Designing a minibinder for ferrous iron transport protein A

The target is ferrous iron transport protein A, with this sequence: MPDRNNHMTLAELRNGMRADITAMNASDPGIIRLMTLGLVEGVAVEFRNAAIGGDPIEVSVFGASVSVRLDQARQIEVSPLEP

The starting binder is: PFKVYNKLKNFAEKGAKSPDDILEFLRENIDDLVEEIKEVDEKEKLKEFMAVFVALLKQFFGLAIKDKDYEKYTKEFLKYWRKFKEAYKEKANQ

Co-folded model of the target and the binder:
Amino acid sequence: MPDRNNHMTLAELRNGMRADITAMNASDPGIIRLMTLGLVEGVAVEFRNAAIGGDPIEVSVFGASVSVRLDQARQIEVSPLEP
Amino acid sequence: PFKVYNKLKNFAEKGAKSPDDILEFLRENIDDLVEEIKEVDEKEKLKEFMAVFVALLKQFFGLAIKDKDYEKYTKEFLKYWRKFKEAYKEKANQ
């Protein structure tokens, strides 16, 4: 469950939402791999869709689609962007 | 004309051999690059600055993930990324 009072994670993005990445666990190799695809602190992402069952999710970063497993998405803190 | 941006573009096109090469380049050039962003007057040119920096960013993390010092490299690179991103956002909002 996301913690709405303190932090929102990438796992809580839904259709039409955009957000900035505010923190990531740089010690987790799975998270580092996402950084090689452009998912790093300060980057804007947009939700595109989710696979059947909701995992993984697909987000847009720098105009390209990236699939992110929910267990990784929960490790990526985000701040929602206004439309 | 955007001398530091052109150095960045050429550096990114050549392809760095190590994370240290990228960090050294940014350490020497990031402040001047930020100043050049303030002088950009066309949206397309501003987008070019971001596209080139993102290319370098992807190269960096691709190299860093293979290196034993990746956590240290990542922390320093994100410092330069934040400087660039803040300047870019400020200019984009004008």

Every structure described here, and every gain, loss or lack of change, is computed rather than measured.

What happens when the binder takes G62L+E71Q+W81N? Predicted affinity decreases, and the mutant cannot be placed reliably on the target. In the starting design, G62 grazes the target's T36, E71 hydrogen-bonds to its S27, and W81 lies against its V40, G42 and V43 while hydrogen-bonding to the E41 backbone. Asparagine is too small to cover that surface, a plausible cause, though none of the mutations is tested alone.

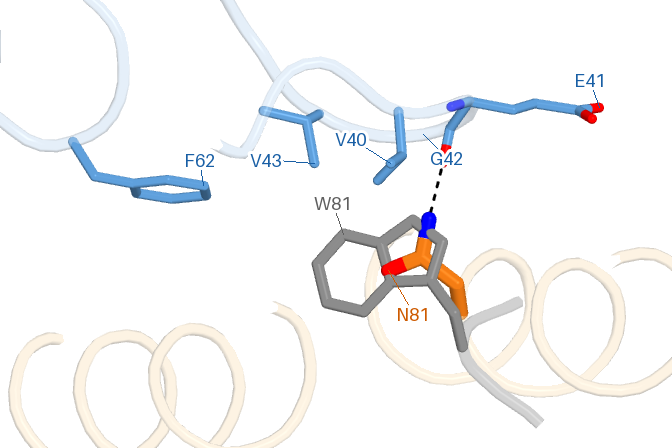
W81N near the target's V40, E41, G42, V43 and F62, with the old side chain gray, the new one orange and target residues blue. In every panel, a dashed line is a polar contact in that particular model; the discussion ignores those that don't recur across predictions.

How does I65L+Y70P compare with the starting design? It ranks about the same. Leucine, in the binder's third helix, meets the target's I32, R33 and T36 just as isoleucine does. Proline, in the fourth helix, keeps tyrosine's contact with the target's I32, suggesting that a small nonpolar ring can serve here. Neither mutation is kept.

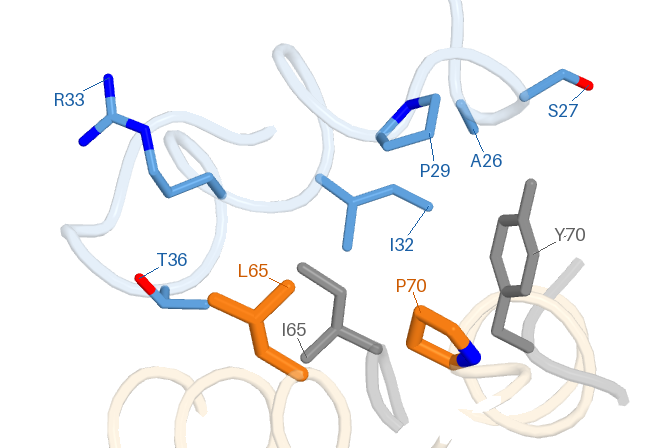
I65L+Y70P beside the target's A26, S27, P29, I32, R33 and T36.

What does R27K+V54I do? Predicted affinity is essentially unchanged. Binder position 27, in the second helix, makes no lasting target contact with either side chain. At binder position 54, isoleucine rests against the target's F62 as valine does, so its extra carbon seems to add little. The starting sequence remains the working design.

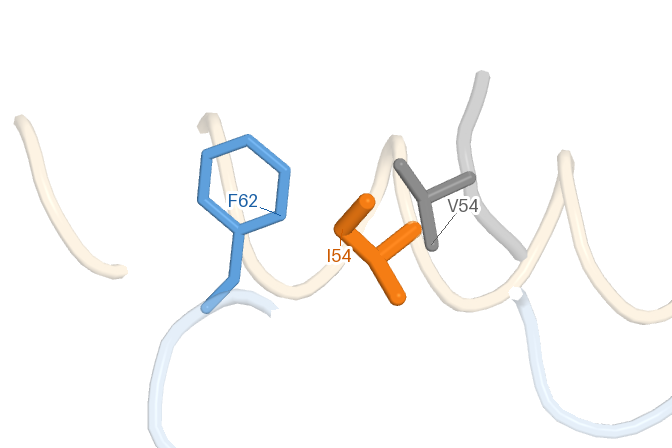
V54I next to the target's F62.

Where does L57F+K58R+T74D rank? It ranks lower, with no trustworthy binding arrangement. In the working design, L57 contacts the target's V40, K58 brushes its T36, L37 and G38, and T74 has no steady partner. Phenylalanine may crowd the space leucine fills, or aspartate may bring a charge too near nonpolar surface, but these possibilities cannot be separated.

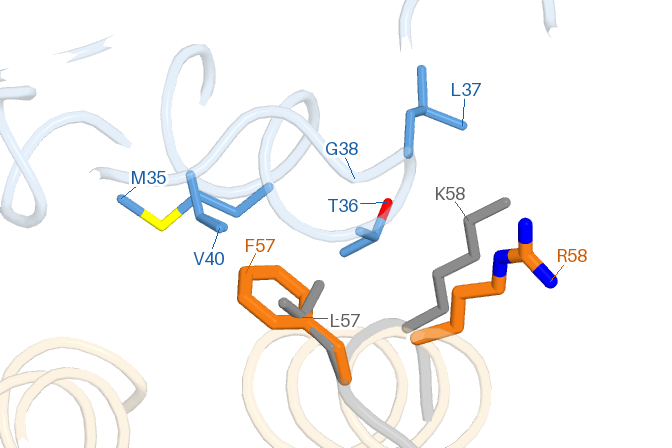
L57F and K58R, overlaid on the working design's pose, near the target's M35, T36, L37, G38 and V40.

What is the effect of L57A+G62A+I65L, all in the third helix? The predicted effect is negative, and the mutant's position on the target is uncertain. I65L has already been tolerated, and G62 only skims the target's T36. Suspicion therefore falls on L57A, since alanine probably cannot reach the target's V40 as leucine does.

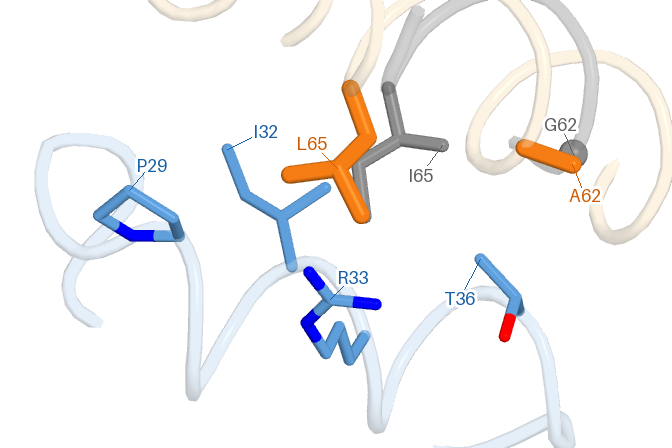
G62A and I65L with the target's P29, I32, R33 and T36.

How does the binder respond to L57F+F61L+E71K? The modelled interaction gets weaker, and no dependable complex emerges. The binder's F61 ordinarily lies across the target's M35, T36 and V40, where leucine would offer less surface. E71K reverses the charge of the side chain that hydrogen-bonds to the target's S27, and L57F adds bulk beside its V40. Any of these could contribute.

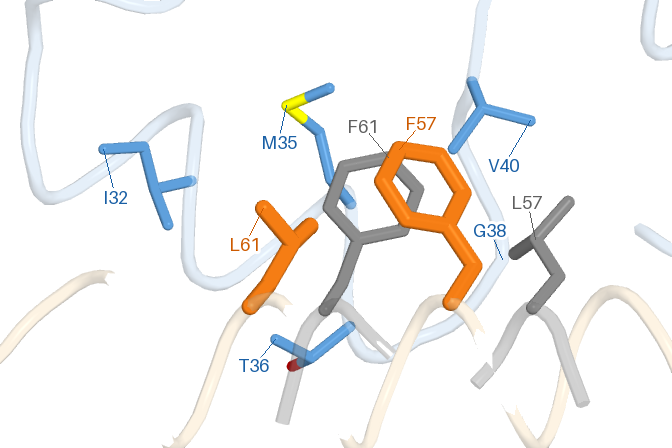
L57F and F61L facing the target's I32, M35, T36, G38 and V40.

What comes of I65L+T74A+K85M? Predicted affinity increases greatly, and this mutant becomes the working design. L65 holds the target's I32 and R33 and trades its T36 for P29. A74 lightly meets the target's A26 and I32, where threonine had no steady contact. M85 stays against the target's G42 without lysine's backbone hydrogen bond, and the binder's K89 now bonds to that backbone instead.

Elsewhere, the binder's Y70 gains the target's P29 and R82 settles against its E41, while F61 loses its V40. More nonpolar side chains may let the helices seat better. Since I65L with Y70P was neutral, T74A or K85M probably matters, but neither is isolated.

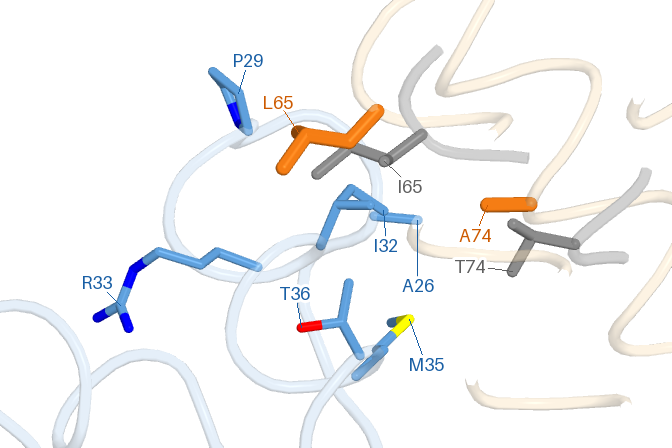
I65L and T74A among the target's A26, P29, I32, R33, M35 and T36.

How does V54P+K58H+M85K fare against this new working design? It is a much poorer predicted binder, without a credible bound structure. Proline within the third helix removes a backbone hydrogen bond and may bend the stretch where V54 meets the target's F62. Histidine replaces a lysine resting on the target's T36, and M85K undoes part of the preceding gain, so helix distortion is only one candidate.

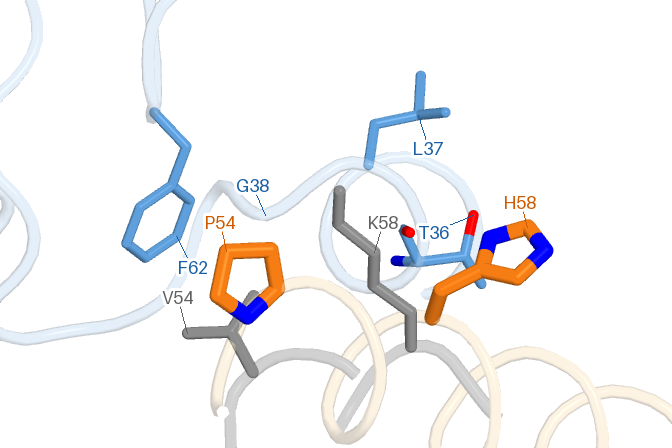
V54P and K58H near the target's T36, L37, G38 and F62.

What about E71V+W81L, both in the fourth helix? The modelled interaction gets much weaker, and the docking becomes unreliable. The binder's E71 hydrogen-bonds to the target's S27, and W81 bonds to its E41 backbone while covering V40 and V43. Neither new side chain can form a hydrogen bond, which suggests that nonpolar character alone is not enough at one or both positions.

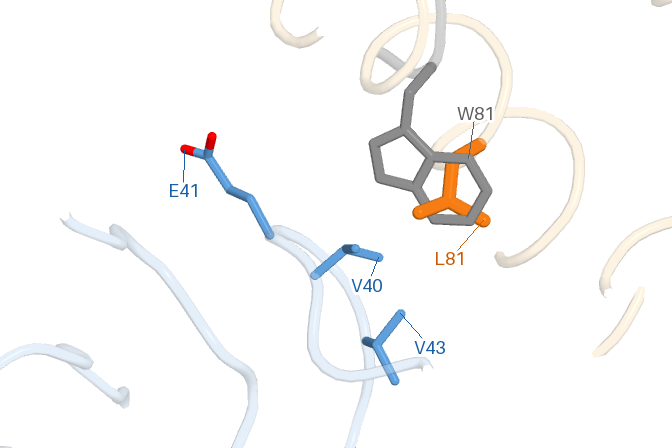
W81L beside the target's V40, E41 and V43.

Which way does F61S+L65V+Y70M move the design? It ranks far lower, and the new contacts cannot be trusted. In the working design, F61, L65 and Y70 all converge on the target's I32, and Y70 also hydrogen-bonds to its S27 backbone. Serine and valine shrink the side chains covering this helical patch of the target, probably leaving it poorly buried.

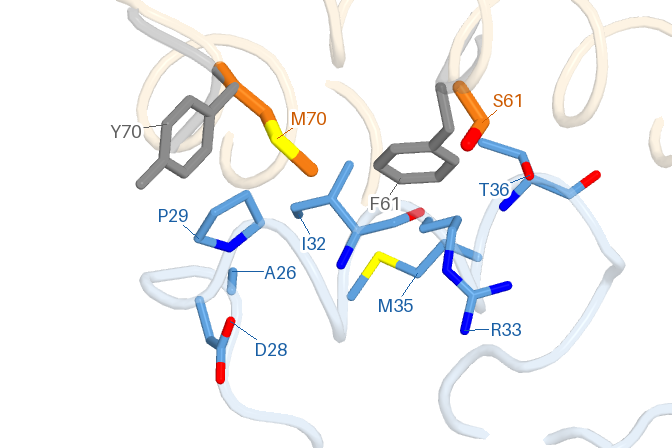
F61S and Y70M, overlaid on the working design's pose, near the target's A26, P29, I32, R33, M35 and T36.

What follows from K58D+Y70L+W81M? The predicted effect is strongly negative, with no well-defined placement. Aspartate shortens the side chain lying on the target's T36, and leucine cannot make tyrosine's bond to its S27 backbone. Methionine lacks both the broad ring and the hydrogen-bond donor of W81. Because tyrosine has been replaced before without harm, the tryptophan is a likelier loss, though K58D may contribute.

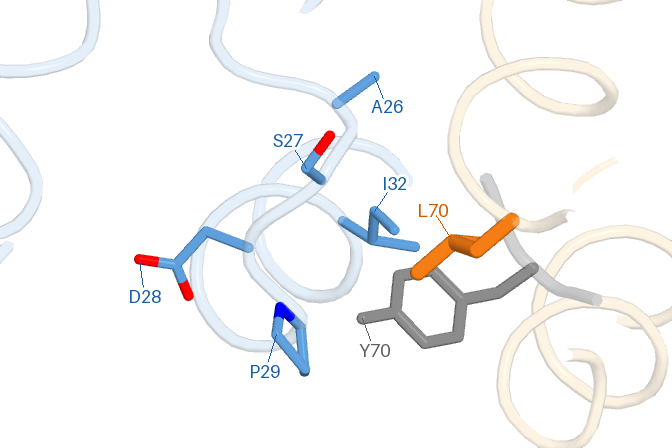
Y70L with the target's A26, S27, D28, P29 and I32.

What does K58Q+F61M+G62D bring? Predicted affinity decreases. Q58 keeps contact with the target's T36 and adds a hydrogen bond to its backbone, but M61 reaches only its I32 and M35, giving up T36. D62 sits at the fringe of that threonine, as glycine did.

Further off, the binder's A74 closes on the target's I32, while W81 loses its V43 and R82 no longer lies against its E41. The added hydrogen bond apparently does not offset the lost packing or the new charge.

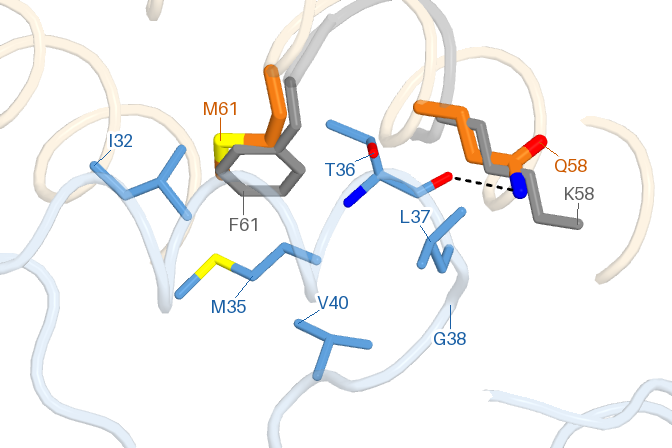
K58Q and F61M beside the target's I32, M35, T36, L37, G38 and V40.

How does N6D+G62A+Y70P turn out? It is a better predicted binder, and all three mutations join the working design. Position 6, in the binder's first helix, has no steady target contact, and A62 only grazes the target's T36. P70 keeps the target's I32 but gives up its P29 and the bond to its S27 backbone.

These contacts do not explain the gain. Alanine favors a helix more than glycine does, and proline often suits a helix's beginning, so the binder may hold its shape better. The result also supports L57A as the main problem in L57A+G62A+I65L.

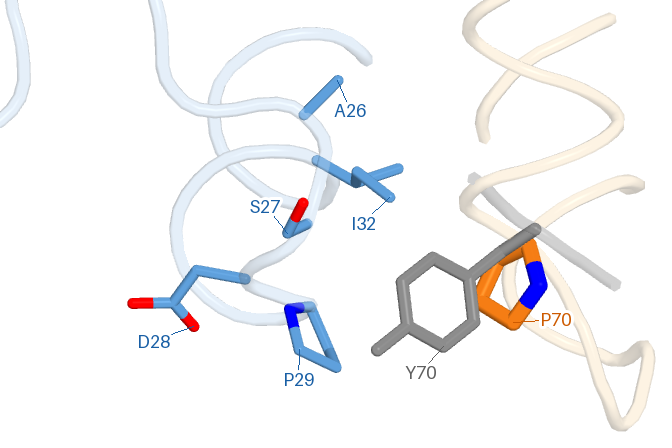
Y70P near the target's A26, S27, D28, P29 and I32.

What do you expect from L57I+F61Y+E71S? Predicted affinity decreases sharply, and the mutant has no convincing position on the target. Isoleucine changes the branching of the side chain against the target's V40, tyrosine adds a hydroxyl to the ring against its M35 and T36, and serine may be too short to reach its S27. Even modest changes may upset a close fit, although the responsible one is unknown.

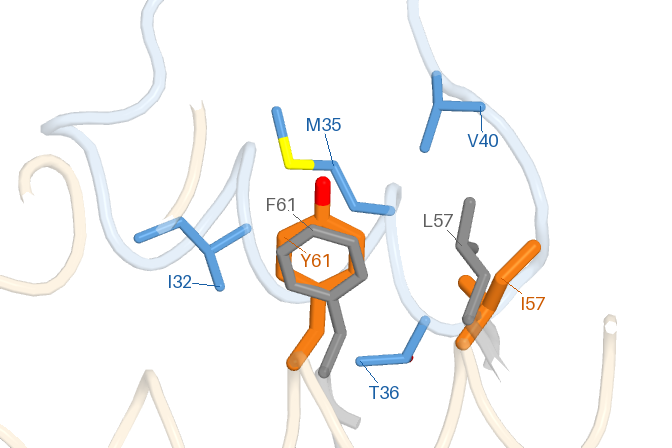
L57I and F61Y with the target's I32, M35, T36 and V40.

And how does L57F+E71V+K89S perform? The modelled interaction gets far weaker, leaving the binding arrangement in doubt. Valine cannot make E71's hydrogen bond to the target's S27, and serine probably cannot span K89's distance to its G42 backbone. Phenylalanine again replaces the leucine on the target's V40, a swap seen only in lower-ranking mutants, though never alone.

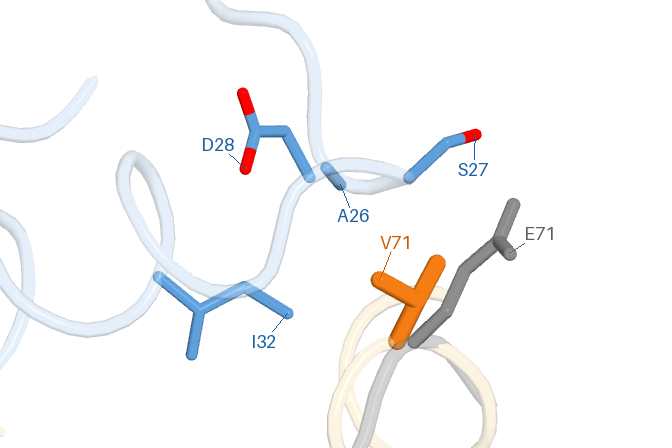
E71V, overlaid on the working design's pose, near the target's A26, S27, D28 and I32.

What changes with I22V+D67T? The mutant ranks higher and becomes the working design. Neither position, 22 in the binder's second helix or 67 in a loop, contacts the target steadily before or after. The binder's F61 picks up the target's I32 while P70 lets go of it. A small shift in the binder's fold is possible, but the contacts offer no clear explanation.

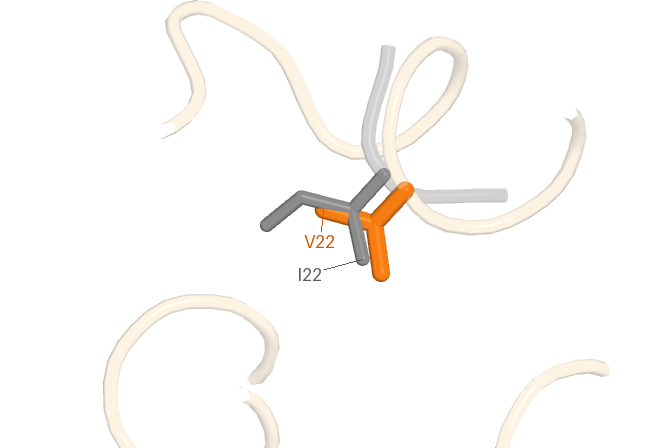
I22V, with no target residue close enough to be drawn.

This is the best design overall, a far better predicted binder than the start, with a confidently modelled interface. It carries N6D+I22V+G62A+I65L+D67T+Y70P+T74A+K85M, and its sequence is: PFKVYDKLKNFAEKGAKSPDDVLEFLRENIDDLVEEIKEVDEKEKLKEFMAVFVALLKQFFALALKTKDPEKYAKEFLKYWRKFMEAYKEKANQ

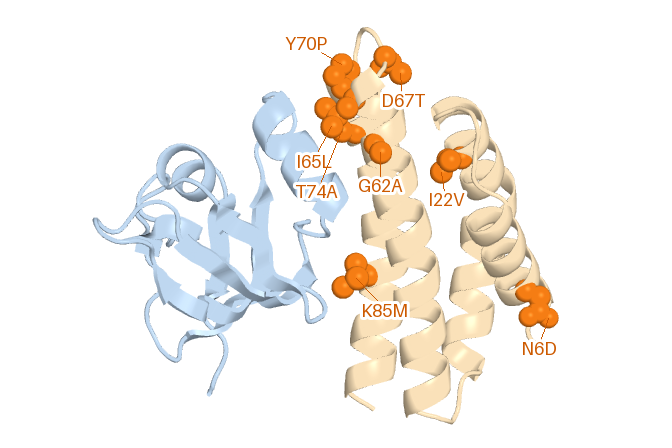
The final complex, with the target pale blue, the binder pale orange and side chains that differ from the start as orange spheres.

What, then, does this target want? The predictions favor a nonpolar face along the binder's third helix: M50 and V54 against the target's F62, L57 against its V40, F61 across its I32, M35 and T36, and L65 over its P29, I32 and R33. The long side chain of the binder's K58 rests on the target's T36.

On the fourth helix, they favor a small A74 beside the target's I32, a broad W81 covering its V40 and V43 and bonding to its E41 backbone, and a nonpolar M85 against its G42. Polar side chains complete the interface, with the binder's E71 hydrogen-bonding to the target's S27, R82 forming a salt bridge with its E41, and K89 reaching its G42 backbone.

Binder positions 54, 65 and 70 tolerate some variation, although proline is better kept out of the middle of a helix. The predictions discourage replacing the binder's L57, K58, F61, E71 or W81. Every mutant that alters one ranks lower, but each carries other mutations too, so their individual importance remains an inference.